How does a small protein hold on to a surface that mixes exposed strand backbone, greasy side chains and charged loops? The backbone needs hydrogen-bond partners, the nonpolar patches need a matching shape, and the charges need water or a counter-charge. That is the problem posed by this site on the Fe2OG dioxygenase domain of mouse ALKBH8.

Target: KPDQLTINQYEPGHGIPAHIDTHSAFEDEIISLSLGSAIVMDFKHPEGVTVQVMLPRRSLLVMTGESRYLWTHGITPRKFDTVQASEQFKGGIITSDIGDLTLSKRGMRTSFTFRKVR

Starting 75-residue minibinder: MVVVVITRYGLNVTIINLDEGEMIDISRDGGRIVASPSSDLERARRIIRRLRERFSDVESSAVIDALERVLERRS

Predicted structure:
Amino acid sequence: KPDQLTINQYEPGHGIPAHIDTHSAFEDEIISLSLGSAIVMDFKHPEGVTVQVMLPRRSLLVMTGESRYLWTHGITPRKFDTVQASEQFKGGIITSDIGDLTLSKRGMRTSFTFRKVR
Amino acid sequence: MVVVVITRYGLNVTIINLDEGEMIDISRDGGRIVASPSSDLERARRIIRRLRERFSDVESSAVIDALERVLERRS
Repeated sequence: KPDQLTINQYEPGHGIPAHIDTHSAFEDEIISLSLGSAIVMDFKHPEGVTVQVMLPRRSLLVMTGESRYLWTHGITPRKFDTVQASEQFKGGIITSDIGDLTLSKRGMRTSFTFRKVR
Repeated sequence: MVVVVITRYGLNVTIINLDEGEMIDISRDGGRIVASPSSDLERARRIIRRLRERFSDVESSAVIDALERVLERRS
């Protein structure tokens, strides 16, 4: 089965249901390029912990290990994300513990996701 | 900046910001998940080289060519 590049375009308000990419079909590492707009991706652990990660408008996301196989990942459908004002351009973990929060309006986002076939 | 989530669970994510030429590693450090910035662009180049080795179709090659050009301008 050939290696796969999946290209998707998302409008503001559209999300991706939380999921784990199929283990038996693809190898460990999943690499995704985000273009156009920043987005917050949700990583959820089976025990209930959620970590929100801000992906900048032009960024590569590399998921390995537990983020690839144990945590689900998805995008909540909404038109705005709450992010740290100081981090809205760099990426990273979003927490409510930092008081300098702002709204980031979503735009059109294009993703290029590279999956290596096992 | 380091952002901390208290948990015993690991999360292994790397974000490469192409505009800033920066990497952010999200990983476990003790009982916490920590975001740690880095400017090690050689690791980003290795990731792109792996993509080129595995993806040779026209569409993938075009994307990979563009990524290489972006990182070249940062070196």

The complexes described here are modelled, so every binding outcome is a prediction and not a measurement. Each mutant is built on the current lead and compared with it.

## Glu22 in the third strand

With p.Glu22Asp, the binder is predicted to bind much more loosely. Glu22 grazes target Lys90, whereas the shorter Asp has no lasting partner. Binder Asn17 also loses its hydrogen bond to Lys90, and binder Asp19 its salt bridge to target Arg57, suggesting a wider local disturbance.

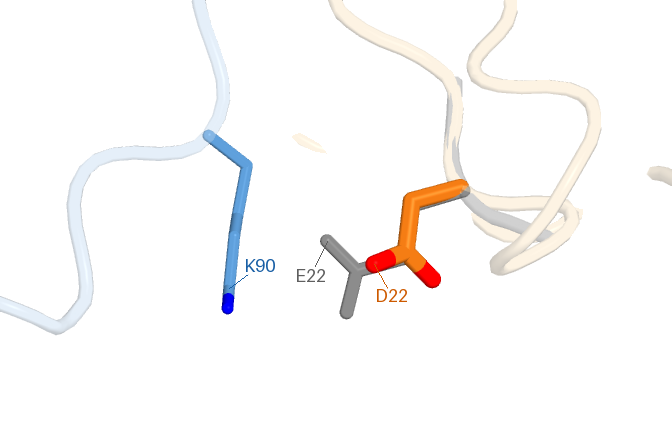
p.Glu22Asp near target Lys90, with the old side chain gray, the new one orange and target residues blue. The close-ups each come from a single predicted structure, whose polar contacts are dashed; a bond that most other predictions lack is treated as absent in the text.

## An aromatic ring at 17

The bottom line on p.Asn17Tyr is far poorer predicted binding. This second-strand Asn rests against target Pro56 and hydrogen-bonds to the backbone of target Phe89 and Lys90. Tyr keeps Pro56 and bonds to target Gly91 instead, but its bulk may displace neighbouring contacts.

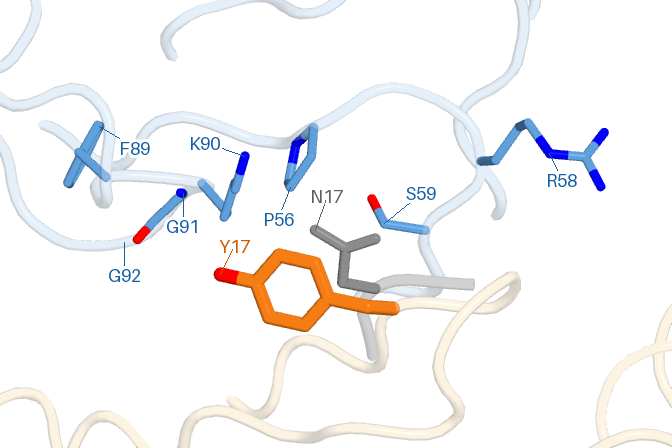
p.Asn17Tyr among target Pro56, Phe89, Lys90 and Gly91.

## Glutamate at 17

Relative to the current lead, p.Asn17Glu greatly weakens the predicted association. The complex cannot be modelled reliably, so what replaces Asn's contacts is unknown.

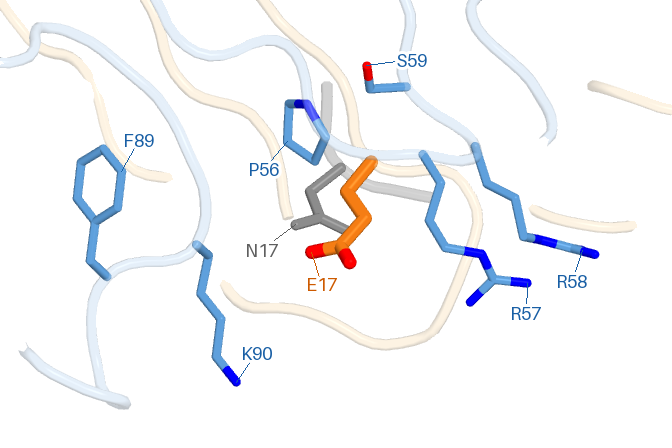
p.Asn17Glu near target Pro56, Arg57, Arg58 and Lys90.

## Phe55 after the first helix

With p.Phe55Leu in place, the binder plausibly binds worse, according to the model. The ring spans target Asp3, Gln4, Phe114, Arg115 and Lys116, while Leu reaches only Asp3 and Phe114. A broad, flat side chain seems to cover this patch better.

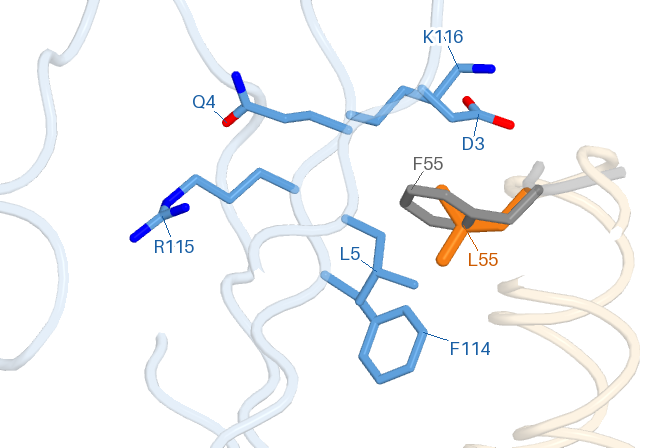
p.Phe55Leu beside target Asp3, Phe114, Arg115 and Lys116.

## A swap in each helix

Think of p.Leu51Val with p.Ser60Thr as a large predicted downgrade. Val retains Leu's partners, target Ile31 and Phe114, while Thr loses Ser's faint contact with Phe114. Both newcomers are beta-branched, which helices tend to disfavour, but their effects cannot be separated.

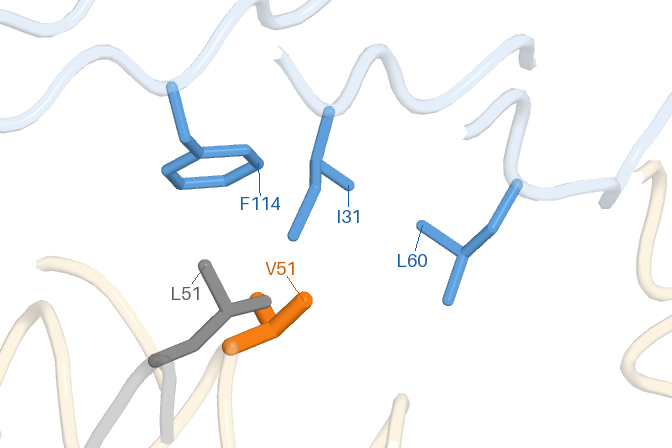
p.Leu51Val facing target Ile31, Leu60 and Phe114.

## An isomer at 51

For p.Leu51Ile, the prediction is looser binding. Target Ile31 and Phe114 remain in contact, but nearby binder Arg54 loses its salt bridge to target Asp3. Since the isomers are similarly greasy, branching next to the backbone is a likely cause.

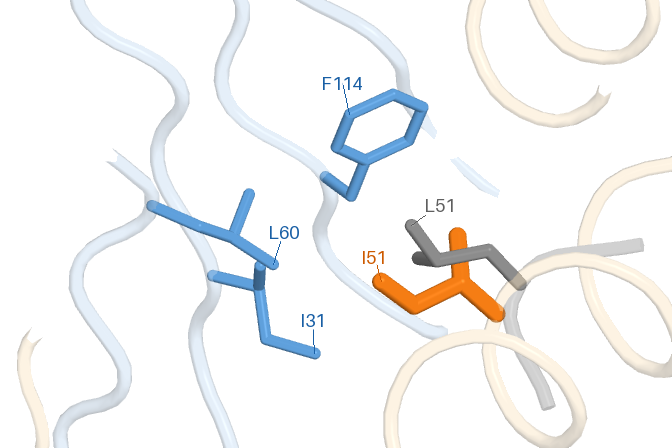
p.Leu51Ile facing target Ile31, Leu60 and Phe114.

## Pro37 in the fourth strand

The verdict on p.Pro37Lys is improved predicted binding. Pro makes no persistent target contact, and Lys only brushes target Lys90, so direct contacts explain little. Replacing proline restores a backbone NH and may relax the strand. This mutant becomes the current lead.

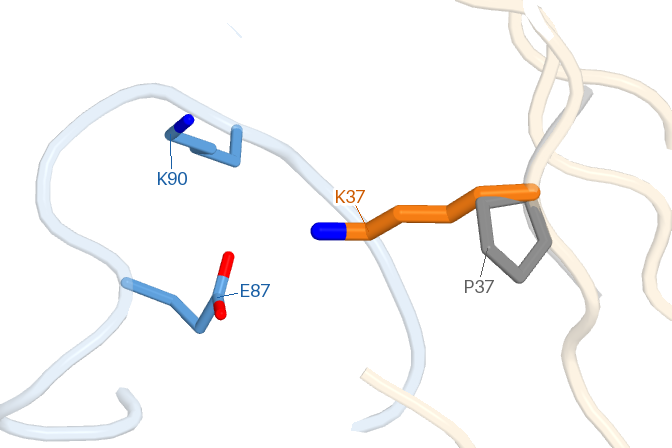
p.Pro37Lys near target Glu87 and Lys90.

## An amide at 24

Compared with the new lead, p.Ile24Gln weakens the predicted association. In the third strand, Ile lies against target Gly91; Gln hydrogen-bonds to that residue's backbone instead. A bond that water could also supply may not repay the lost nonpolar cover.

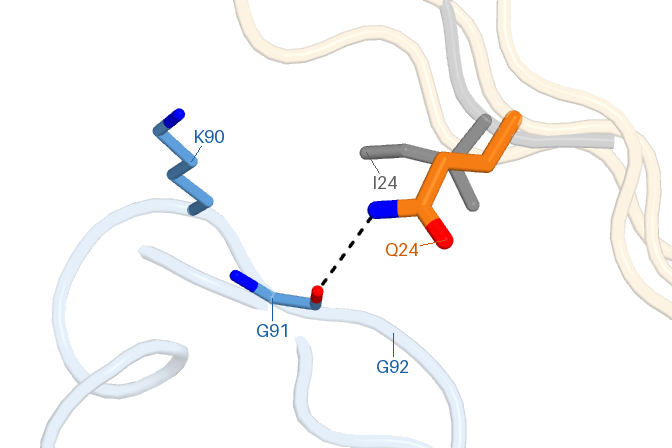
p.Ile24Gln against target Lys90, Gly91 and Gly92.

## Charges at 17 and 55

Carrying p.Asn17Lys and p.Phe55Glu, the binder is expected to bind far worse. The original residues touch target Pro56 and the Phe114 patch, respectively. No trustworthy arrangement emerges for the mutant, and either swap could be responsible.

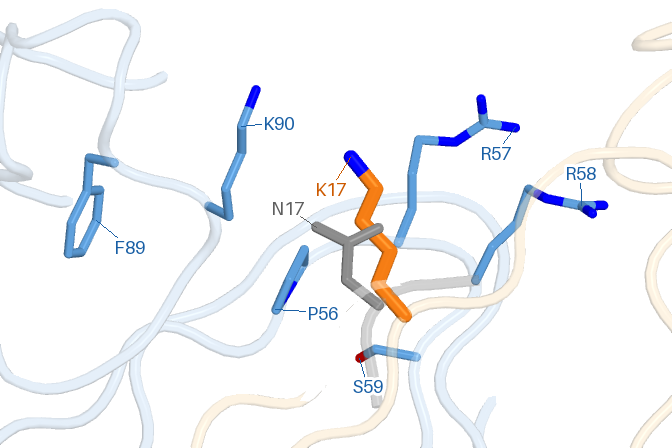
p.Asn17Lys near target Pro56, Arg57, Arg58 and Lys90.

## Aspartate at 17

Consider p.Asn17Asp about neutral for predicted binding; the lead stays. Asp, nearly Asn's shape, preserves the contact with target Pro56. Set beside the earlier Tyr, Glu and Lys mutants, this suggests that size matters more here than a negative charge.

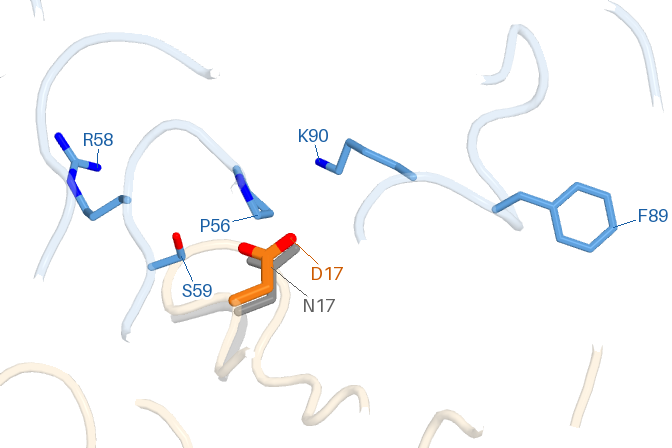
p.Asn17Asp beside target Pro56, Arg58 and Lys90.

## Val3 in the first strand

With p.Val3Lys, predicted binding is much like the lead's, and the swap is not kept. Val touches target Ile93 and Ile98, while Lys settles on nothing. Those nonpolar contacts appear dispensable.

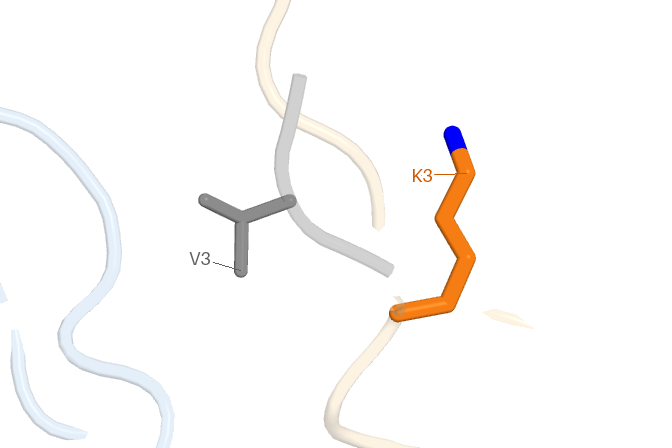
p.Val3Lys, with the old binder laid onto the new pose and no target residue close enough to draw.

## Aromatics at 9 and 55

The upshot of p.Tyr9Phe with p.Phe55Leu is poorer predicted binding. In its loop, Phe9 keeps Tyr's contacts with target His45, Glu47 and Val49. Leu55 holds target Phe114 but releases Arg115 and Lys116. It scored as harmful alone, so it may account for this decline too.

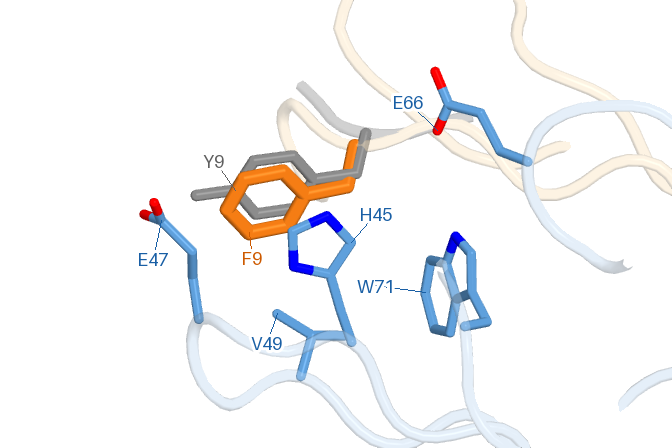
p.Tyr9Phe beside target His45, Glu47 and Val49.

## More bulk at 5 and 35

Relative to the lead, p.Val5Phe with p.Ala35Ile sharply weakens the predicted association. Both original strand residues touch target Ile93. Ile35 still does, but Phe5 only skims target Asp97, and binder Ile33 loses target Trp71. Crowding by either or both swaps is a possible explanation.

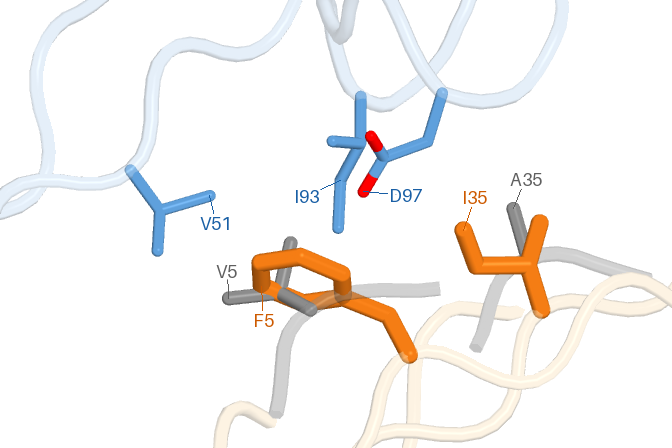
p.Val5Phe and p.Ala35Ile around target Val51, Ile93 and Asp97.

## Longer chains at 13 and 51

With p.Val13Leu and p.Leu51Met, the model suggests that the binder binds better. Second-strand Val13 touches only target Phe43, whereas Leu adds target Val53, Leu61, Met63 and Ser67. Met51 keeps target Ile31 and Phe114 and extends to Leu60. Both seem to fill nonpolar space, though neither is tested alone. The pair joins Lys37 in the current lead.

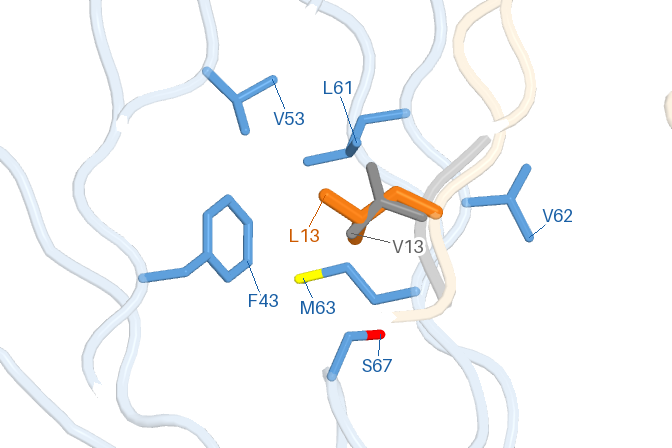
p.Val13Leu among target Phe43, Val53, Leu61, Met63 and Ser67.

## Leu18 and Arg54

Think of p.Leu18Ala with p.Arg54Lys as a predicted downgrade. Loop residue Ala18 keeps the backbone pairing with target Arg58 but loses target Ser59. Helical Lys54 retains salt bridges to target Glu27 and Glu29, yet lacks Arg's hydrogen bond to the Glu29 backbone. Either loss might matter.

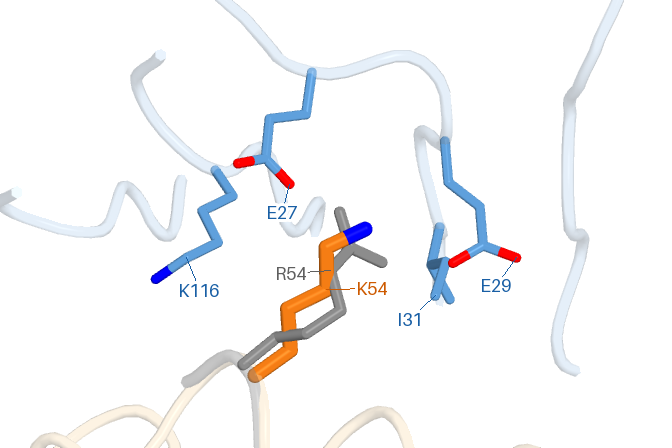
p.Arg54Lys near target Glu27, Glu29 and Lys116.

## Ile48 in the first helix

For p.Ile48Ala, the prediction is much looser binding. Ile merely grazes target Leu60, and losing that hardly explains the drop. Binder Leu67 also parts from target Leu33, hinting that Ile48 supports the binder's own helical packing.

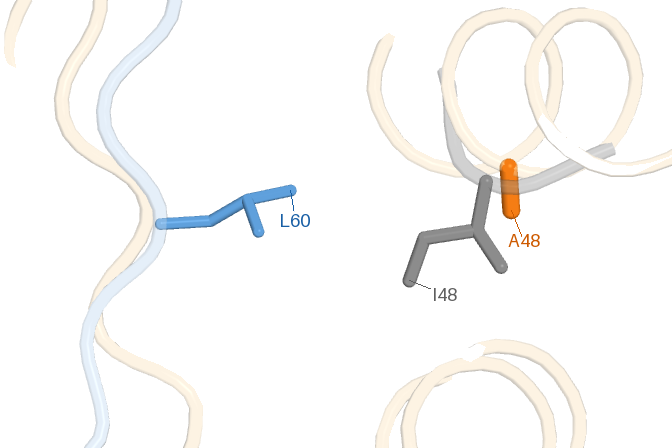
p.Ile48Ala near target Leu60.

## Thr14 in the second strand

The bottom line on p.Thr14Ile is essentially unaffected predicted binding, so the lead stands. Both residues pair with the backbone of target Val62. Ile adds side-chain contact there, while binder Leu13 loses target Val53, perhaps cancelling the gain.

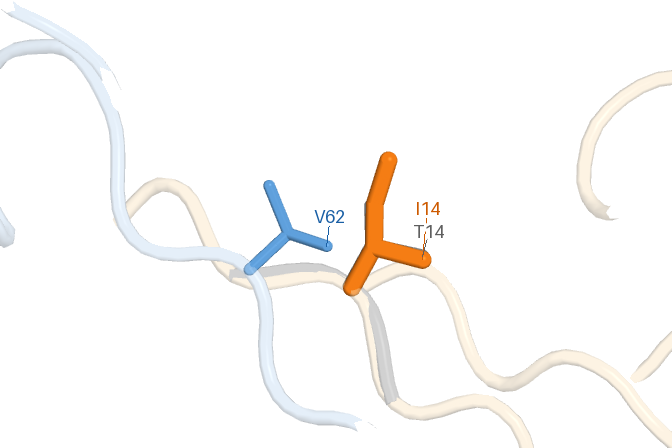
p.Thr14Ile beside target Val62.

## What the predictions favor

The best design carries p.Val13Leu, p.Pro37Lys and p.Leu51Met. It is predicted to bind far better than the start, with a confidently modelled interface.

Final binder: MVVVVITRYGLNLTIINLDEGEMIDISRDGGRIVASKSSDLERARRIIRRMRERFSDVESSAVIDALERVLERRS

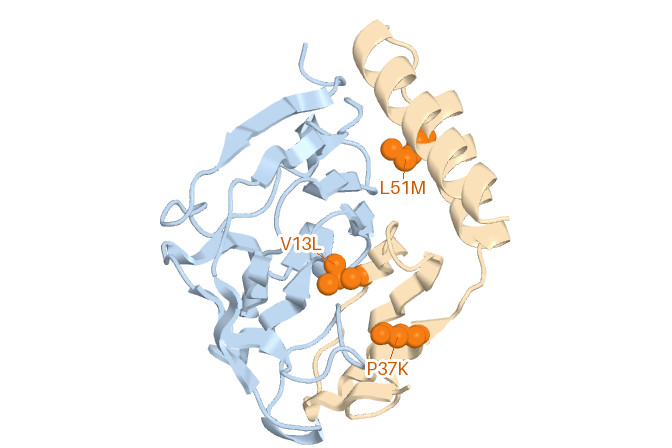
The final complex, with the target pale blue, the binder pale orange and side chains that differ from the start as orange spheres.

The predictions favor a binder strand whose residues 14, 16 and 18 pair with the backbone of target Val62, Leu60 and Arg58, flanked by well-fitted nonpolar side chains. Binder Leu11 and Leu13 cover the region around target Phe43, while Met51, Phe55, Val63 and Ile64 gather around target Phe114. At the rim, binder Asp19 meets target Arg57 and Arg58, and binder Arg50 and Arg54 meet target Glu29.

On the binder, the models prefer a short Asn or Asp at 17, Glu over Asp at 22, nonpolar Ile at 24, Lys over Pro at 37 and an aromatic ring at 55. Positions 3 and 14 tolerate the swaps tried. The predictions argue against beta-branching at 51, trimming Ile48, enlarging 5 and 35 together, and combining Ala18 with Lys54.